The target is the molybdopterin synthase sulfur carrier subunit from Gammaproteobacteria.

Target sequence: MMLQIHYFASVREAVGRDREQIELPGDVATVADLVRHLRTVDAGFERMIGEQEQVLVAVNQAVAGDEGAVADGDEVAFFPPMSGG

Starting antibody, heavy and light variable chains, each numbered straight along from its first residue: VH: QVQLVQSGAEVKKPGASVKVSCKASGYTSLLYITNWVRQATGQGLEWMGGMFQLNGSAGYAQKFQGRVTMTTNTAISTAYMELSSLRSEDTAVYYCVRLDLRALLGSGENVDIPWGQGTLVTVSS VL: QSVLTQPPSASGTPGQRVTISCSGSSSNLGNYDISWYQQLPGTAPKLLIYSNNNRASGVPDRFSGSKSGTSASLAIGGLQSEDEADYYCAAQDTLNLLIWVFGGGTRLTVL

Predicted starting complex, target first:
Amino acid sequence: MMLQIHYFASVREAVGRDREQIELPGDVATVADLVRHLRTVDAGFERMIGEQEQVLVAVNQAVAGDEGAVADGDEVAFFPPMSGG
Amino acid sequence: QVQLVQSGAEVKKPGASVKVSCKASGYTSLLYITNWVRQATGQGLEWMGGMFQLNGSAGYAQKFQGRVTMTTNTAISTAYMELSSLRSEDTAVYYCVRLDLRALLGSGENVDIPWGQGTLVTVSS
Amino acid sequence: QSVLTQPPSASGTPGQRVTISCSGSSSNLGNYDISWYQQLPGTAPKLLIYSNNNRASGVPDRFSGSKSGTSASLAIGGLQSEDEADYYCAAQDTLNLLIWVFGGGTRLTVL
């Protein structure tokens, strides 16, 4: 079962791709866990987080915080923090 | 397929405010920006601002900073644009435009950038 | 905020290929996704091209878009009388998705 990931805007540029599918690692159950995992496996993602300190996350088209659940078959989208509002 | 239906034409005096509504129907996701674009008679398209539905963040074109406010009522799938301190040069047709962010991925499927039918706002003394 | 420049007019005869340009002032368009819209008189604009070179659903393949360096282009092959319209490019900033800018528009006349 595969997690669908979409990377938008500056996040896309940092990781060098606009989407991917991954198998959900056994130690990943929340958005925070997923971010930690991606920081471990993707140097561009890690660098971006170090520079921006955060990303905006959606799970299944709803805003998700650090405690938000992530499960097999979910769609996760990453955006830079958007200014203006 | 998403359809956008805007509120009807308005006639306003200088100094007044106008609030145009844009109701969406059909399938929708939260991964979109609602933009507002206006066009004076015989003129080009002018972007006024946009709002990201997912978190409510809005950005406004410099020309309209301080006079424009964009809001939504998600319970009735309606976006609003309010323009204050109206002048005669604000006479234009005002459009809402919904940009599906998946258009930025280069995918051909499920990309939808619908425009509302337009709302004529006339500002006259 | 970026300024997009289009020629104010263009023309061609039926069957000809016409290209409409869209230029950033002196800056690179690399951080922008370009879209193109057709507007017939008295109607709302209609999407032709999104993400630089993808045709919207229902748009004939004689319409194509491209982006290179400081400019983008809309090409219309096999020009037809119904192609007479105003054409707009628009740029969305991929680093701040809340920024969208239109070109001044090009009136295409089919002779």

Everything below, structures and outcomes alike, is computed: the complexes are predicted and judged at their modelled interface, and none has been measured.

## Round 1: heavy Phe52Asn + heavy Leu54Glu + light Leu95Ile

What happens if two CDR-H2 residues turn polar or charged while a CDR-L3 leucine becomes isoleucine? Predicted binding is weaker, and the parent stays as it was. In the parent, heavy Phe52 packs against target Phe79 and Met82, heavy Leu54 against target Val63, and light Leu95 against target Ser10. The variant has no reliable modelled placement, so its new contacts can't be read. One likely reason is that asparagine and glutamate suit this greasy patch poorly, though the three changes can't be separated.

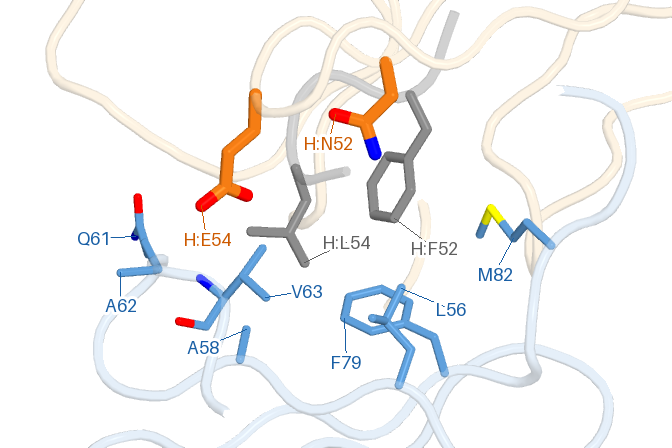
Heavy Phe52Asn and Leu54Glu laid onto the earlier pose, with the old side chains gray, the new ones orange and target residues, including Val63, Phe79 and Met82, blue. The close-ups each come from a single predicted structure, whose polar contacts are dashed; the text counts only contacts that most of the models share.

## Round 2: heavy Leu99Glu

Does a negative charge at position 99 of CDR-H3 help or hurt? It comes out ahead in the prediction, and Glu99 is carried into the new parent. Yet residue 99 has no steady contact with the target before or after. What shifts is elsewhere: heavy Arg102 gains a salt bridge with target Glu75, while heavy Ser29 stops packing on target Gln61. The new salt bridge may contribute, but the contacts don't show how Glu99 would bring it about.

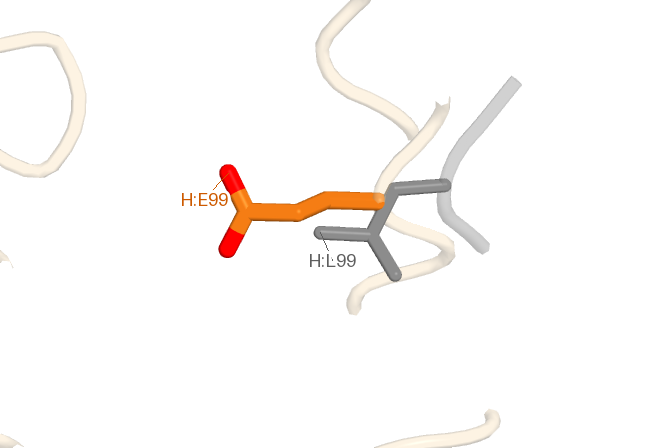
Heavy Leu99Glu, with no target residue close enough to be drawn.

## Round 3: heavy Leu30Gln + heavy Leu31Ile + heavy Leu54Asn

Can CDR-H1 and CDR-H2 give up three leucines together? The set is predicted to impair binding badly, so the parent stands. There, the backbone of heavy Leu30 hydrogen-bonds to target Gln61, heavy Leu31 packs on target Gln61 and Phe79, and heavy Leu54 nestles among target Ala58, Ala62, Val63 and Phe79. The model can't place the variant dependably. Polar Asn54 probably fits those apolar neighbors poorly, but the other two changes may share the blame.

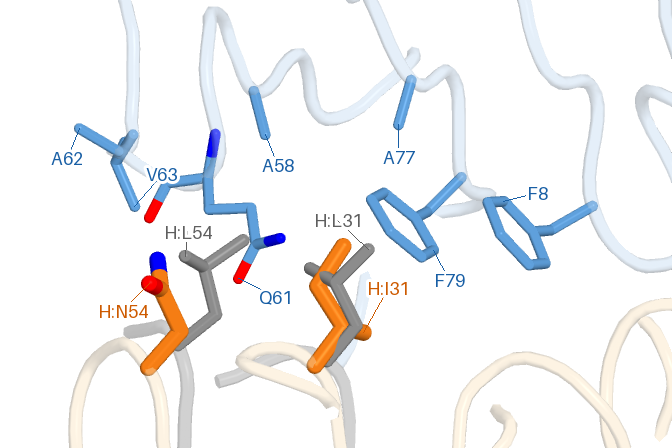
Heavy Leu31Ile and Leu54Asn laid onto the earlier pose, near target Gln61, Val63 and Phe79.

## Round 4: light Leu97Trp

Is there room for a much larger side chain at position 97 of CDR-L3? By the model, this variant is far less likely to bind, and the parent is kept. Light Leu97 packs on target Ala9 and Met82; with tryptophan, no trustworthy arrangement emerges. This change stands alone, so the loss belongs to it. Tryptophan's bulk is the likely problem.

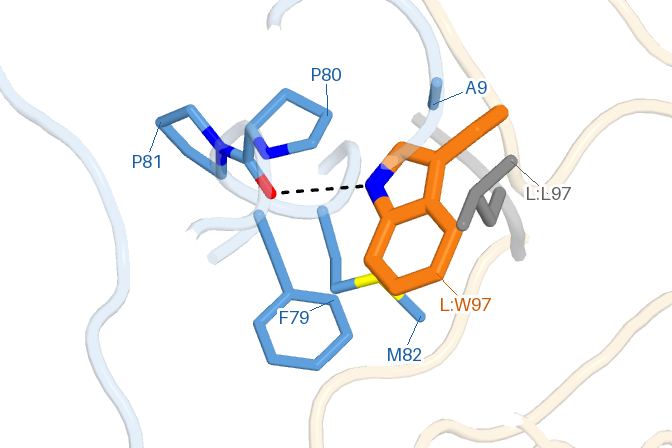
Light Leu97Trp, with target Ala9, Phe79, Pro80, Pro81 and Met82.

## Round 5: heavy Leu30His + heavy Asn55Val + light Thr94Tyr

What if CDR-H1, CDR-H2 and CDR-L3 each take one change? The combination comes out behind in the prediction, and the parent remains. His30 only grazes target Gln61, without the backbone hydrogen bond that Leu30 had. Val55 does gain packing on target Leu56, where Asn55 made only light contact. Light Thr94 had packed on target Ala9 and Glu13 and paired backbone to backbone with Ser10; Tyr94 packs on target Arg12 instead. The lost hydrogen bonds may outweigh the added packing, but no single change can be blamed.

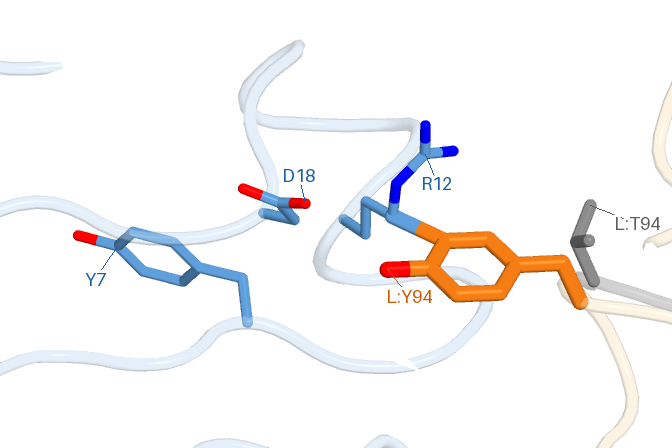
Light Thr94Tyr, with the old binder laid onto the new pose, beside target Tyr7, Arg12 and Asp18.

## Round 6: heavy Leu30Ile + light Thr94Ala + light Leu98Tyr

How do a subtle CDR-H1 swap and two CDR-L3 changes fare together? Predicted binding is much weaker, and nothing is carried forward. The parent's Leu30 backbone bond to target Gln61, its Thr94 contacts with target Ala9, Ser10 and Glu13, and the packing of light Leu98 on target Met82 are all at stake. With no dependable pose for the variant, the contacts don't say which change matters most.

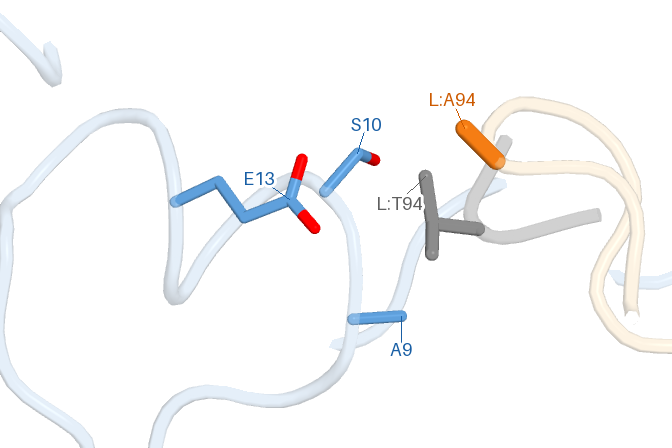
Light Thr94Ala laid onto the earlier pose, with target Ala9, Ser10 and Glu13.

## Round 7: heavy Ile33Glu + light Asn96Leu + light Leu97Ala

Can the residues around target Met82 and Ser83 trade their chemistry? The trio is predicted to be severely damaging, and the parent holds. Heavy Ile33, in CDR-H1, lightly touches target Met82. In CDR-L3, the side chain of light Asn96 hydrogen-bonds to the backbone of target Ser83, while light Leu97 packs on target Ala9 and Met82. The variant can't be placed with confidence. Leucine's side chain can't replace asparagine's hydrogen bond, which may be part of the cost.

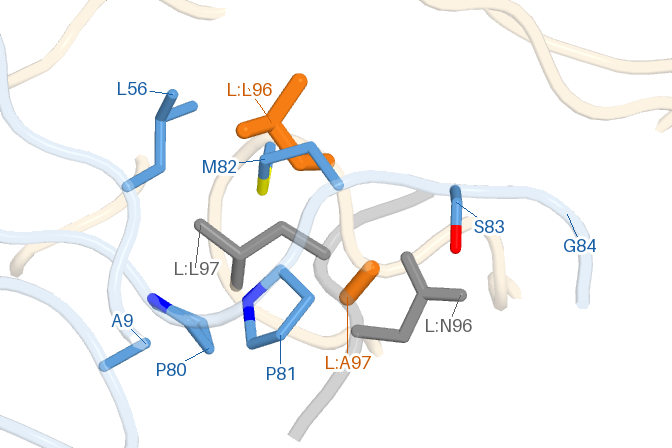
Light Asn96Leu and Leu97Ala laid onto the earlier pose, with target Ala9, Met82 and Ser83 among the neighbors.

## Round 8: heavy Leu105Gln + light Leu95Ile

What does an amide bring to position 105 of CDR-H3, alongside isoleucine in CDR-L3? Predicted binding is far stronger, and both changes pass into the new parent. Leu105 packed on target His6, Phe8 and Asp18. Gln105 still packs on Phe8 and Asp18, and its side chain adds hydrogen bonds to His6 and to the backbones of Tyr7 and Asp18; its own backbone keeps the bond to Arg19. Light Ile95 touches target Ser10 only lightly, and heavy Ser57 loses a hydrogen bond to the backbone of Met82. Gln105's polar contacts are the likelier source of the gain, though this round doesn't isolate them.

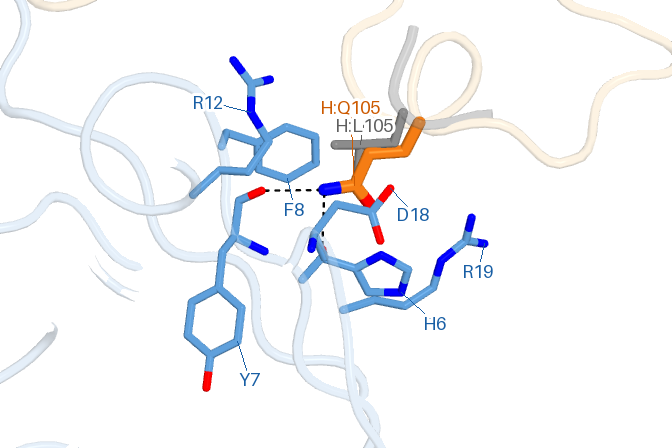
Heavy Leu105Gln, with target His6, Tyr7, Phe8, Arg12, Asp18 and Arg19.

## Round 9: heavy Arg102Asn + heavy Gln105Val

Can CDR-H3 do without both its arginine and its new glutamine? The pair comes out far behind in the prediction, leaving the parent in place. Arg102 had packed on target His6 and Glu75 and formed a salt bridge with Glu75; Asn102 only brushes Phe8 and Glu75. Val105 still packs on Phe8 and Asp18 but makes none of Gln105's hydrogen bonds. Lost charge pairing and lost polar contacts both fit the result, in shares unknown.

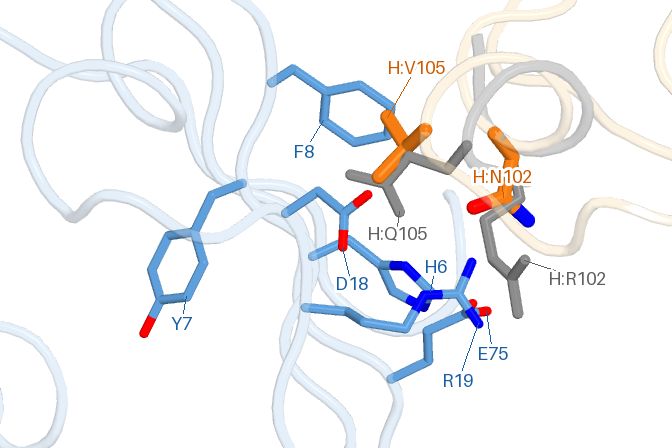
Heavy Arg102Asn and Gln105Val, with target His6, Asp18 and Glu75 among the neighbors.

## Round 10: heavy Leu30Pro + heavy Phe52Leu + heavy Gln53Leu

Does reshaping CDR-H1 and CDR-H2 with proline and two leucines pay off? By the model it is much less likely to bind, so the parent is retained. Pro30 packs on target Gln61 but loses the backbone hydrogen bond. Leu52 keeps Met82 but gives up Leu56 and Phe79, which Phe52 had reached. Position 53 has no steady contact either way. New hydrogen bonds from heavy Tyr27 and Ser29 to Gln61 don't rescue the prediction. Leucine's smaller, non-aromatic side chain may cover too little, but the changes came together.

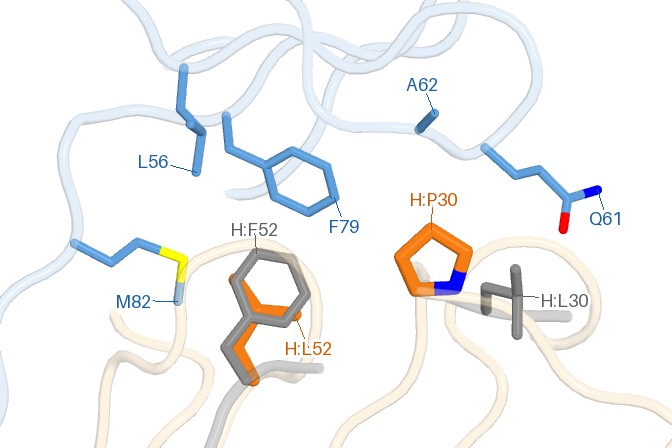
Heavy Leu30Pro and Phe52Leu, with target Leu56, Gln61, Ala62, Phe79 and Met82.

## Round 11: heavy Leu30Pro + heavy Gln53Leu + heavy Ser57Ala

And if Phe52 stays while Ser57, also in CDR-H2, becomes alanine? Predicted binding is weaker, and the parent is unchanged. Ala57 packs on target Met82, which Ser57 only skimmed. Against that, Pro30 again lacks the backbone bond to target Gln61, and heavy Leu31 no longer packs on that residue. Weakened contact with Gln61 is a plausible reason, not a proven one.

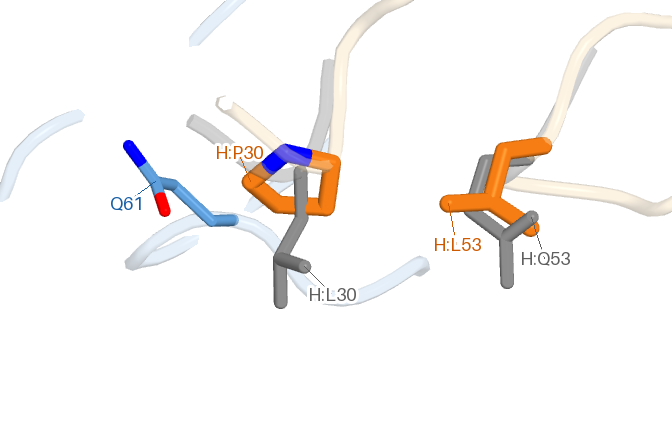
Heavy Leu30Pro and Gln53Leu, with target Gln61.

## Round 12: heavy Phe52Leu + heavy Gln105Leu

What if position 105 returns to leucine while Phe52 shrinks to the same residue? The two are together predicted to be highly damaging, and the parent survives. Leu105 packs on target His6, Phe8 and Asp18 and keeps its backbone bond to Arg19, but the side-chain hydrogen bonds disappear. Leu52 again loses Leu56 and Phe79. Greasy contact at 105 seems a poor substitute for polar contact, though Phe52Leu clouds the reading.

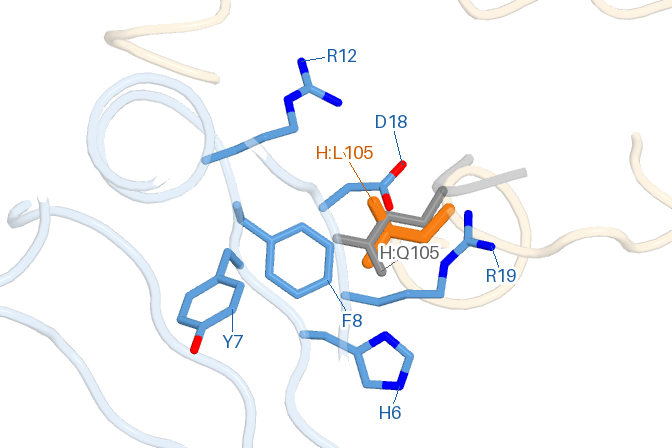
Heavy Gln105Leu, with target His6, Tyr7, Phe8, Arg12, Asp18 and Arg19.

## Round 13: heavy Gln105Met

Can methionine, similar in length to glutamine, stand in at 105? It is predicted to impair binding severely, and Gln105 stays in the parent. Met105 packs on target His6, Phe8 and Asp18 and retains the backbone bond to Arg19. What goes is the set of side-chain hydrogen bonds to His6 and to the backbones of Tyr7 and Asp18. With only one change made, the loss is its own, and the missing amide is the likely cause.

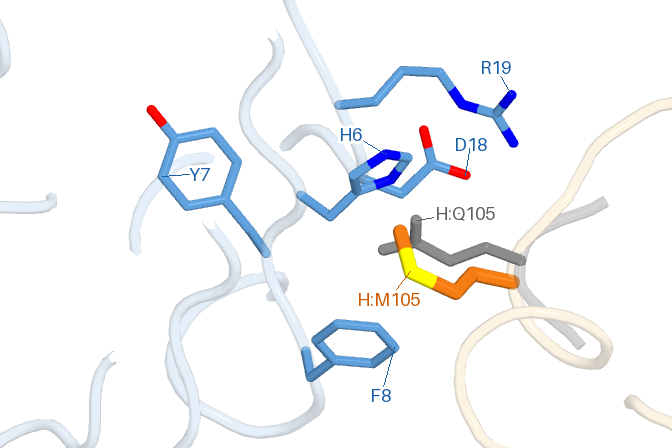
Heavy Gln105Met, with target His6, Tyr7, Phe8, Asp18 and Arg19.

## Round 14: heavy Gly59Gln + heavy Leu101Asn

How do a larger residue in CDR-H2 and a polar one in CDR-H3 perform together? Predicted binding is much weaker, and the parent carries on. Gly59 merely skims target Gly85, whereas heavy Leu101 packs on target Phe8 and Phe79. The model settles on no firm pose for the variant. Asparagine is probably a poor partner for two aromatic rings, but Gly59Gln may also contribute.

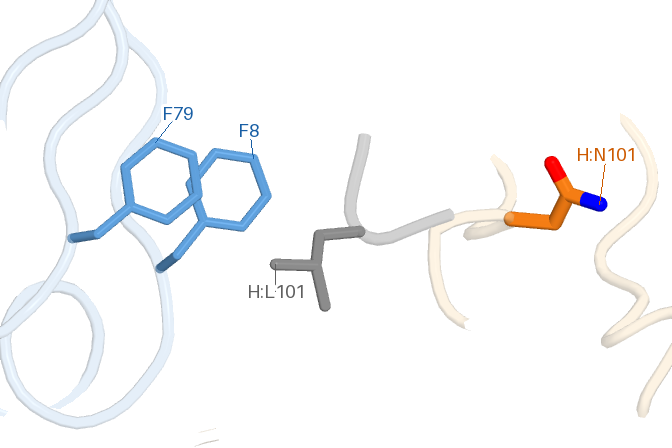
Heavy Leu101Asn laid onto the earlier pose, with target Phe8 and Phe79.

## Round 15: heavy Ser57Gly + light Thr94Arg + light Ile95Tyr

What do a glycine in CDR-H2 and two larger residues in CDR-L3 do together? The trio is predicted to improve binding, and all three changes enter the new parent. Light Arg94 packs on target Glu13 and forms a salt bridge with it, despite sitting near the like-charged Arg12. Light Tyr95 packs on Ser10 and Glu13 and pairs with Ser10 through its backbone, a role Thr94 held before. Gly57 still makes only light contact. The opposite charges of Arg94 and Glu13 offer a reasonable explanation, but the changes aren't tested apart.

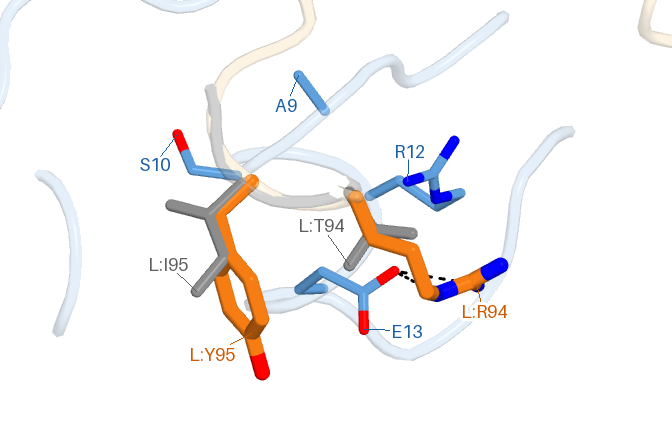
Light Thr94Arg and Ile95Tyr, with the old binder laid onto the new pose, beside target Ala9, Ser10, Arg12 and Glu13.

## Round 16: heavy Arg102Gly + light Tyr95Trp

Can CDR-H3 lose its arginine while CDR-L3 takes a bigger aromatic? The pair comes out behind in the prediction, and the parent stands. Trp95 keeps Tyr95's listed contacts with target Ser10 and Glu13. Gly102, though, only grazes Phe8, forfeiting Arg102's hydrogen bond to His6 and salt bridge with Glu75. The missing arginine side chain is the likelier reason, though not an isolated one.

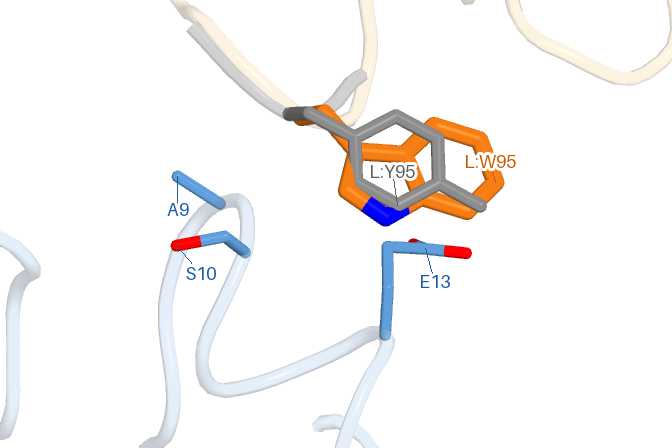
Light Tyr95Trp, with target Ala9, Ser10 and Glu13.

## What this target wants from a binder

The overall best is the round 15 design, predicted to bind far more strongly than the start. It carries heavy Ser57Gly, Leu99Glu and Leu105Gln, plus light Thr94Arg and Leu95Tyr.

Final antibody: VH: QVQLVQSGAEVKKPGASVKVSCKASGYTSLLYITNWVRQATGQGLEWMGGMFQLNGGAGYAQKFQGRVTMTTNTAISTAYMELSSLRSEDTAVYYCVREDLRALQGSGENVDIPWGQGTLVTVSS VL: QSVLTQPPSASGTPGQRVTISCSGSSSNLGNYDISWYQQLPGTAPKLLIYSNNNRASGVPDRFSGSKSGTSASLAIGGLQSEDEADYYCAAQDRYNLLIWVFGGGTRLTVL

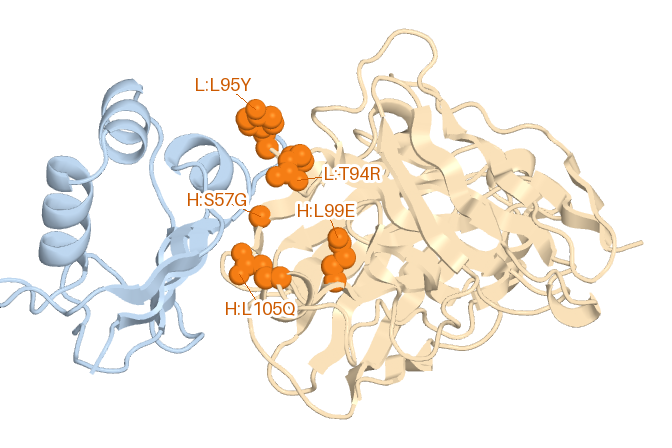
The whole final complex, target pale blue and binder pale orange, with the side chains that differ from the start as orange spheres.

The predictions favor a greasy core ringed by polar and charged contacts. For the core, keep heavy Leu31, Phe52, Leu54 and Leu101 against target residues such as Leu56, Val63 and Phe79. Polar replacements at 52, 54 and 101, and leucine at 52, appear only in losing rounds, though always in company. Light Leu97 suits target Ala9 and Met82; tryptophan alone is heavily penalized there, and alanine fares badly alongside other changes.

At the rim, heavy 105 calls for glutamine: methionine alone costs a great deal, and leucine and valine also lose in combinations. Heavy Arg102 is best kept to meet target His6 and Glu75, since both rounds that remove it fare worse, each with a second change. Light Arg94 and Tyr95 look favorable near target Ser10 and Glu13, but their separate worth is unknown. Heavy Glu99 helps by itself, for reasons the contacts leave open.

Avoid disturbing heavy Leu30: glutamine, histidine, isoleucine and proline all sit in losing sets, none tested alone. Above all, the predictions advise against trading side-chain hydrogen bonds for grease at heavy 105, or putting polar groups into the apolar core.